Designing a nanobody against a Methylobacterium DUF6894 protein

How does a binder cover an oily patch that is surrounded by charge? On the DUF6894 domain-containing protein from Methylobacterium, helices and strands present leucine, isoleucine, valine and phenylalanine close to aspartates, glutamates and arginines. Burying hydrophobic groups is generally favorable, but taking water away from a charge is costly unless a new partner replaces it.

Target sequence: MPRYHFHIIDGRTLLDPEGVELPDAAGARDEALRLVGEILRDPVQSVAFGSRWRLEATDSAGNLLLGLDLSLPVAAPAGG

Starting nanobody: QVQLQESGGGLVQAGGSLRLSCAAAGRTSSILANGWFRQAPGKEREFVGTMNSGGDRTYYADSVKGRFIISRDNAKNTVYLQMNSLKPEDTAVYYCAAVARSSSSSRFDRYWGQGTQVTVSS

The two are predicted to dock like this:
Amino acid sequence: MPRYHFHIIDGRTLLDPEGVELPDAAGARDEALRLVGEILRDPVQSVAFGSRWRLEATDSAGNLLLGLDLSLPVAAPAGG
Amino acid sequence: QVQLQESGGGLVQAGGSLRLSCAAAGRTSSILANGWFRQAPGKEREFVGTMNSGGDRTYYADSVKGRFIISRDNAKNTVYLQMNSLKPEDTAVYYCAAVARSSSSSRFDRYWGQGTQVTVSS
């Protein structure tokens, strides 16, 4: 299966050097959305990246498949 | 993988202070953030506070804001919870948590300590 990488940029770049094997680009888009949702719902993960950050999903050659810009001008959500 | 161990719990009178420690071992360089949670008898585990690995971002539950302070010593791989102006309502088992980059997926792994008891008497 192809390998995809999910990098986070919050003024610094948190690279995903390992990546994950997924069936195709649609699977990579689904995984990107799932990862963003997990971060936003968890205050421990959210504090790592702050109020403005971006997720970039790439293939193994570094081609950008999906970019998601997050702007959270209010306090991070409380966790359950 | 990451292992966490809390210490510093005990019995304290209301108005007193305690400092909890959370020592991390293993893949500590992969830790992105640390958190503190607590669970009182018969209640669900609740969020207390969190700090990123850089130490420049924090977030606290309203019930502890202004009384509890998270700090860290990255040279010792240790995170602290300074608890001041303690109330009987703060009585709980306190758990530290860490979130780290997964080595096998693009998600983040969460790790928990075993917990340390804090008891605040009137």

Every structure and binding outcome here is predicted, not measured. Residues are numbered sequentially along each chain rather than by an antibody scheme. Each candidate is built on and compared with the running best, initially the starting nanobody.

1. Could M51R/R107K/F108W give the binder a tighter hold? Binder Met51 grazes target Val47, binder Arg107 lies against target Arg34, and binder Phe108, in CDR3, nestles among target Ile8, Leu35, Ile39, Gln45 and Phe49. Prediction: No, a far looser hold. No reliable binding geometry emerges. Tryptophan may be too bulky here, but any of the three substitutions could be responsible.

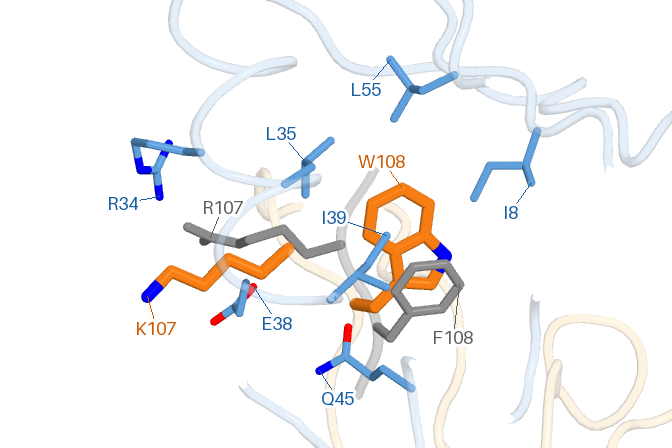
F108W and R107K near target Ile8, Arg34, Leu35 and Ile39, with old side chains gray, new ones orange and target residues blue. Throughout, dashed lines are the polar contacts of just the one model drawn; a bond that most other predictions lack is treated as absent in the text.

2. Does F108Y, which adds a hydroxyl to the ring in that same cluster, make the association less stable? Prediction: Yes, it becomes less stable. The binder cannot be placed with confidence. These mostly hydrophobic surroundings probably offer little compensation for burying a polar group.

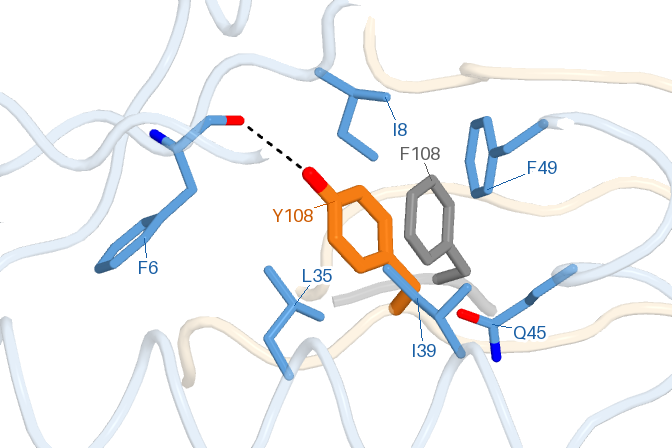
F108Y among target Ile8, Leu35, Ile39 and Phe49.

3. Any binding penalty from A33I/R107F/F108M? Binder Ala33, in CDR1, touches target Val44, while the two CDR3 residues meet target Arg34 and the hydrophobic cluster. Prediction: Yes, a penalty. The binder shifts, bringing its Ile33 against target Gln45, Ala48 and Phe49, with its Phe107 on target Arg34. Binder Met108 reaches only target Leu35 and Glu38, so poorer filling of the cluster may contribute.

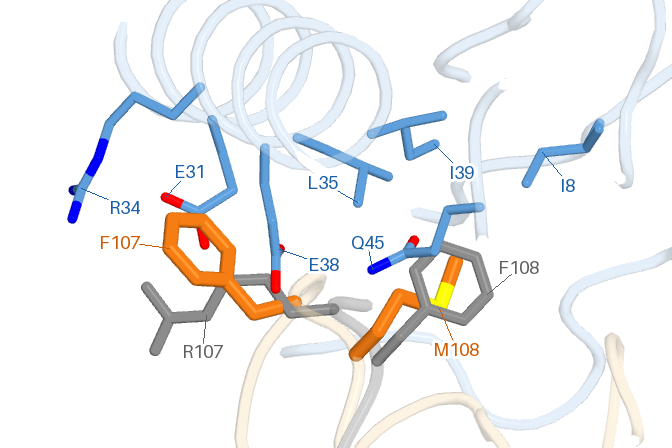
F108M and R107F near target Arg34, Leu35, Glu38 and Ile39.

4. What is the expected affinity change for S106T? Binder Ser106, in CDR3, touches target Phe6 and hydrogen-bonds to target Asp16. Prediction: An increase, making this the running best. Thr106 contacts target Phe6, Glu31 and Leu35, hydrogen-bonding to Glu31 and, through backbone, to Arg34. Binder Ser105 takes over the Asp16 bond. The extra methyl group plausibly improves the fit.

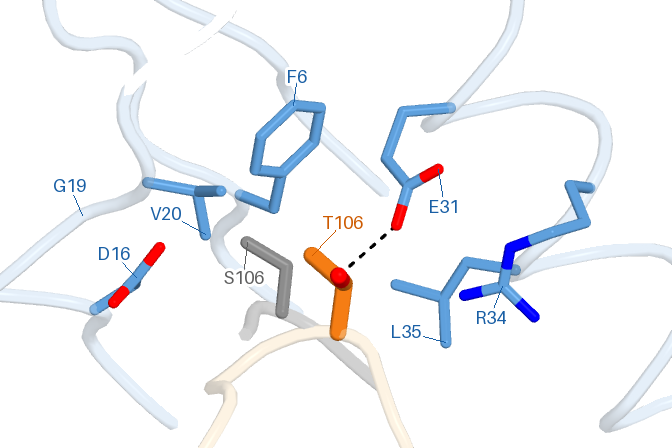
S106T beside target Phe6, Asp16, Glu31 and Leu35.

5. Could A33G/N52Y tighten the hold? Binder Ala33 and Asn52, the latter in CDR2, rest on target Val44 and Val47 respectively. Prediction: No, the hold is much looser. With no dependable model of the complex, the cause is uncertain: glycine removes a packing methyl, while tyrosine may crowd the helix.

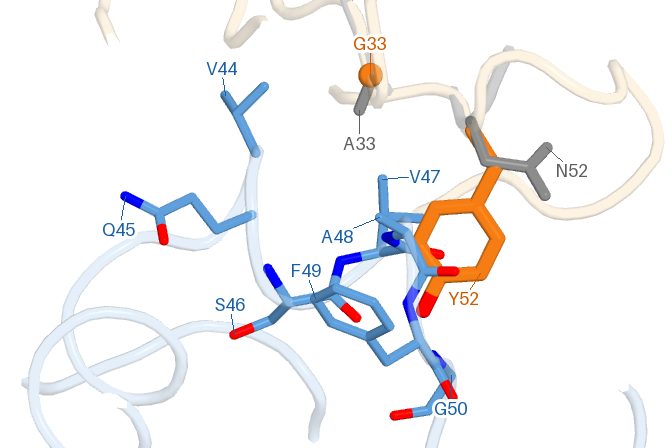
N52Y and A33G laid onto the earlier design's pose, near target Val44 and Val47.

6. Does R57Y/V99T destabilize the association? Binder Arg57, in CDR2, forms a salt bridge with target Asp10 and bonds to the target backbone at Asp10 and Ala48. Binder Val99 touches target Val44 and Gln45. Prediction: Yes, it becomes far less stable. No convincing pose is found. Losing the charge pair could hurt, as could placing a hydroxyl beside Val44.

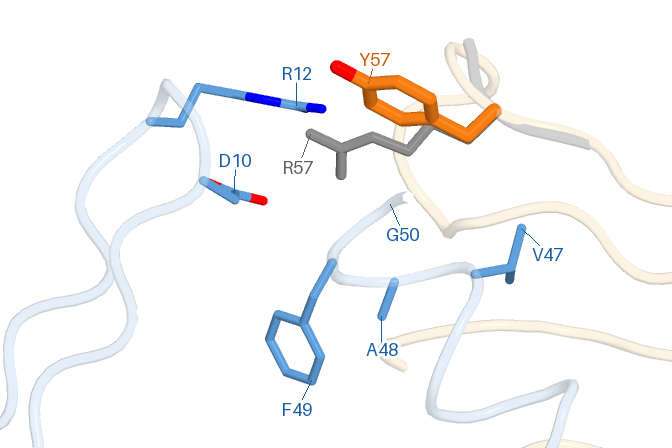
R57Y laid onto the earlier design's pose, near target Asp10, Arg12 and Ala48.

7. Is there a binding penalty from S53W/T106S? Binder Ser53 has no lasting target contact, whereas binder Thr106 sits against target Phe6, Glu31 and Leu35. Prediction: Yes, a large one. Trp53 finds no steady partner, and Ser106 regains its bond to target Asp16 but gives up threonine's packing. That fits candidate 4, although the tryptophan may carry its own cost.

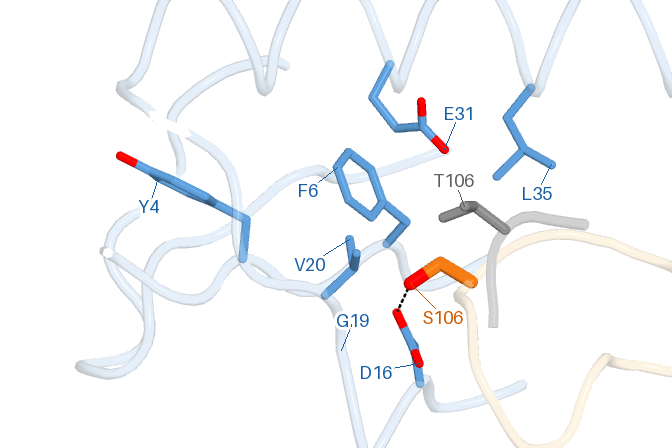
T106S beside target Phe6, Asp16, Glu31 and Leu35.

8. How is affinity expected to change with A33Y/G35L? In the binder's CDR1, Ala33 rests on target Val44, which Gly35 only brushes. Prediction: It increases, and both substitutions join the running best. The binder repositions, with its Tyr33 hydrogen-bonding to target Asp10 and covering target Leu14, Ala48 and Phe49. Binder Leu35 also meets Ala48, and binder Asn52 gains a bond to Asp10. Tyrosine seems suited to this boundary, offering a ring to the oily surface and a hydroxyl to the acid.

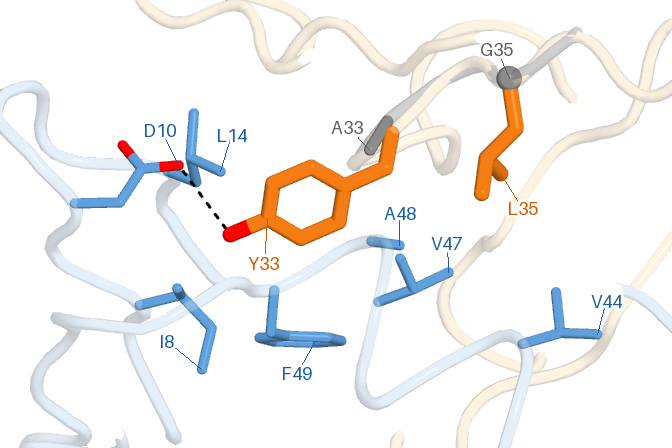
A33Y and G35L near target Asp10, Leu14, Ala48 and Phe49, with the old binder laid onto the new pose.

9. Could R27F/L35I strengthen the binder's grip? Binder Arg27 pairs with target Glu18, and binder Leu35 leans on target Ala48. Prediction: No, the grip is far weaker. Phe27 makes no consistent contact, Ile35 meets target Val44 instead, and binder Tyr33 loses its bond to target Asp10. Either the missing salt bridge or isoleucine's different branching could unsettle CDR1.

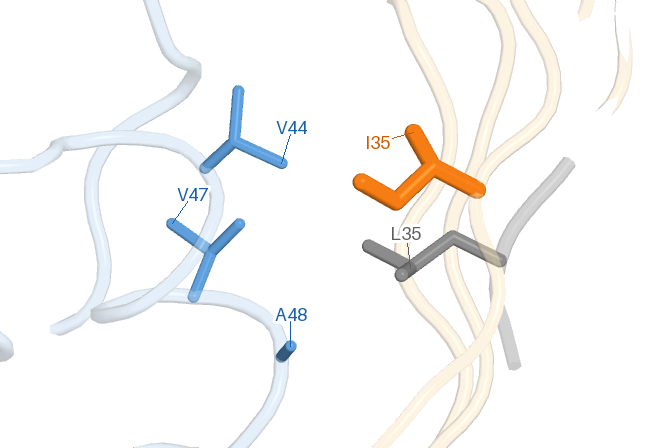
L35I beside target Val44, Val47 and Ala48.

10. Does D56N/S105N/F108L make the complex less stable? Binder Asp56 pairs with target Arg12, binder Ser105 bonds to target Asp16, and binder Phe108 fills the hydrophobic cluster. Prediction: Yes, much less stable. Asn56 trades the salt bridge for a bond to the backbone of target Asp10, and Asn105 merely skims target Val20. Leu108 contacts target Leu35 and Glu38 but misses Ile8, Ile39 and Phe49. Several losses probably add up.

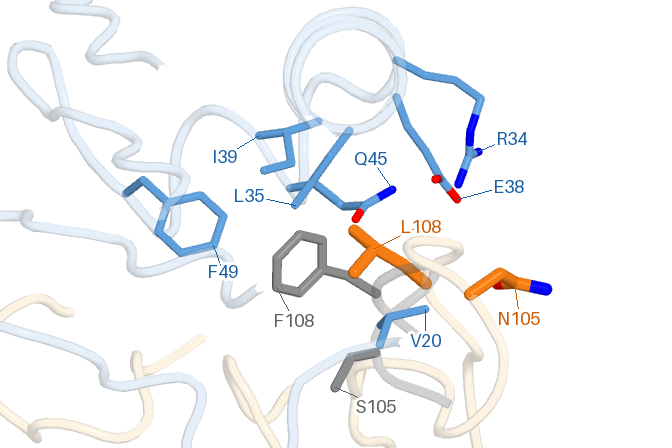
F108L and S105N near target Val20, Leu35, Glu38 and Phe49.

11. Any cost to binding from L32I/S105T/T106P? Binder Leu32 touches target Ile8 and Leu14, binder Ser105 bonds to target Asp16, and binder Thr106 now makes just a backbone hydrogen bond with target Arg34. Prediction: None; it's a bonus, and all three enter the running best. Ile32 meets target Phe49, Thr105 grazes target Val20, and Pro106 settles against target Phe6, Val20 and Glu31. Binder Arg107 gains a salt bridge to target Glu38. Proline may both fill space and stiffen the loop, though its share is not isolated.

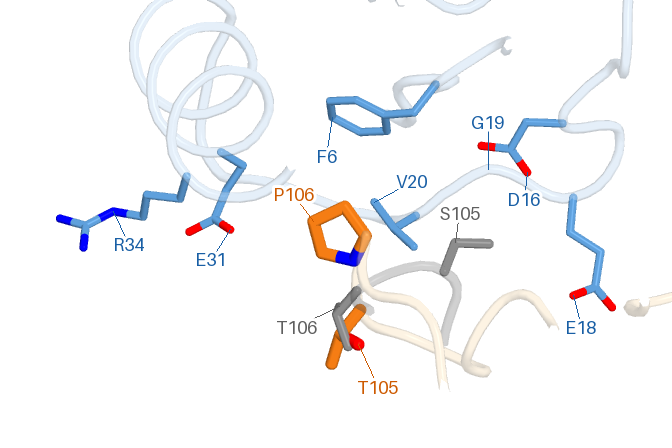
T106P and S105T near target Phe6, Asp16, Val20 and Glu31.

12. What affinity change is expected from R101D? Binder Arg101, in CDR3, forms a salt bridge with target Asp16 and hydrogen-bonds to the target backbone at Phe6 and Leu14. Prediction: A large decrease. The pose changes, and Asp101 scarcely reaches target Leu15. The likely reason is that aspartate is too short, cannot donate those hydrogen bonds and repels Asp16.

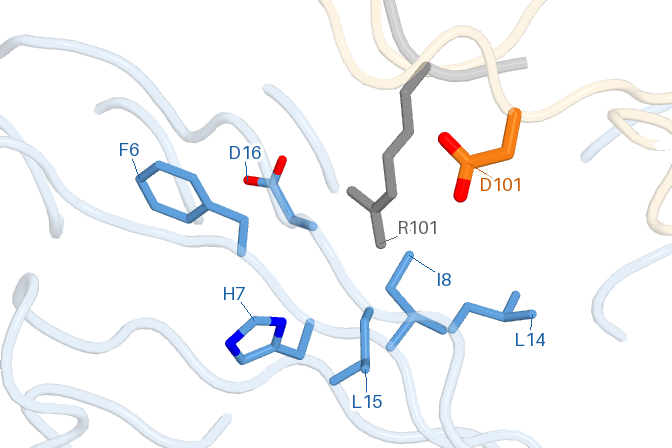
R101D near target Phe6, Leu14, Leu15 and Asp16.

13. Could R57N/T105L/F108Y produce a tighter hold? Binder Arg57 now bonds to the target backbone at Asp10 and Arg52, binder Thr105 brushes target Val20, and binder Phe108 occupies the cluster. Prediction: No, a much looser one. Asn57 keeps only the Asp10 bond, and Leu105 adds no real packing. Tyr108 gains a backbone bond with target Gln45 but loses target Ile8. Candidate 2 makes tyrosine a suspect, and asparagine's shorter reach may add to the loss.

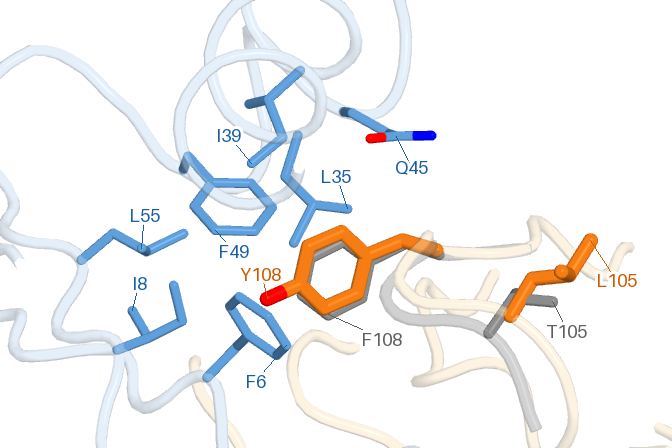
F108Y and T105L, with target Ile8, Leu35, Ile39 and Phe49.

14. Does L35Q reduce the stability of the association? Binder Leu35 lies against target Val44 and Ala48. Prediction: Yes, sharply. No trustworthy pose remains to inspect, but a polar amide is presumably a poor partner for two hydrocarbon side chains.

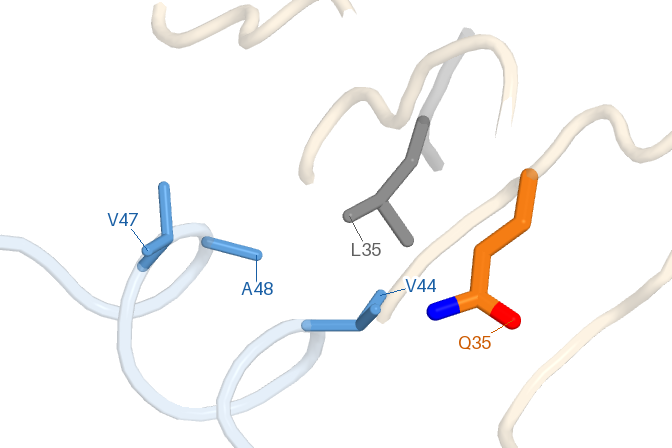
L35Q beside target Val44, Val47 and Ala48.

15. Does Y33A carry a binding penalty? Binder Tyr33 bonds to target Asp10 and covers target Leu14, Ala48 and Phe49. Prediction: Yes, a heavy one. Ala33 retains only Ala48, and binder Asn52 also loses its bond to Asp10. This single substitution suggests that tyrosine matters in its own right, without separating ring from hydroxyl.

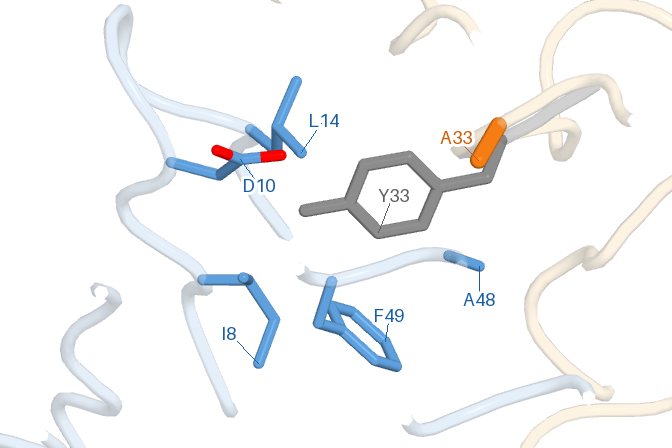
Y33A near target Asp10, Leu14, Ala48 and Phe49.

16. What is the expected effect of T105G/P106D/F108Y on affinity? Binder Thr105 skims target Val20, binder Pro106 touches target Phe6, Val20 and Glu31, and binder Phe108 sits in the cluster. Prediction: A large decrease. The binder's placement becomes uncertain. Glycine may loosen the loop, aspartate may repel Glu31, and the tyrosine is unfavorable alone in candidate 2.

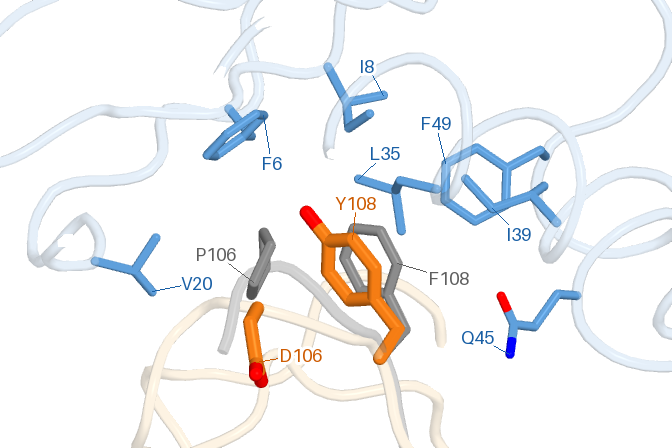
F108Y and P106D laid onto the earlier design's pose, near target Phe6, Val20, Leu35 and Phe49.

The best design overall is candidate 11, predicted to bind far better than the start, with a confidently modelled interface. It carries L32I/A33Y/G35L/S105T/S106P.

Final nanobody: QVQLQESGGGLVQAGGSLRLSCAAAGRTSSIIYNLWFRQAPGKEREFVGTMNSGGDRTYYADSVKGRFIISRDNAKNTVYLQMNSLKPEDTAVYYCAAVARSSSTPRFDRYWGQGTQVTVSS

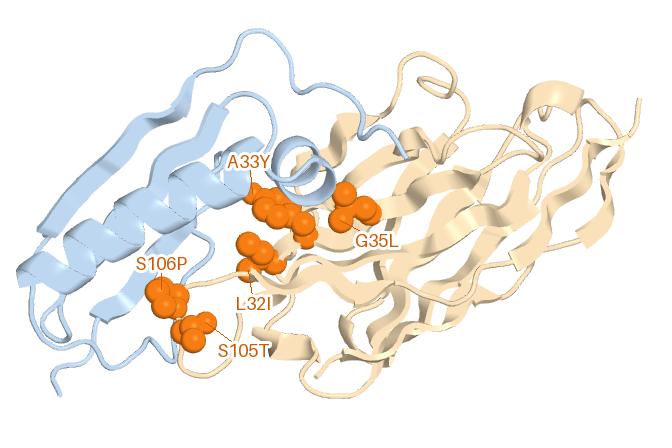
The final complex, with the target pale blue, the binder pale orange and side chains that differ from the start as orange spheres.

What does this target want from a binder? The predictions favor a closely fitted hydrophobic center. Binder position 108 prefers phenylalanine against target Ile8, Leu35, Ile39 and Phe49. Binder Tyr33 links the oily surface to target Asp10, and binder Leu35 covers target Val44 and Ala48. At binder position 106, compact residues that add packing fare well: threonine on its own, and proline alongside binder Ile32 and Thr105.

Around that center, the predictions favor complementary charges, most clearly binder Arg101 facing target Asp16. Binder Arg27, Asp56, Arg107 and Arg110 pair with target Glu18, Arg12, Glu38 and Asp42 respectively, and binder Arg57 reaches the target backbone, though none of these is tested alone. The binder changes to avoid are added polarity at 35 or 108, a small side chain in place of Tyr33, and a negative charge at 101.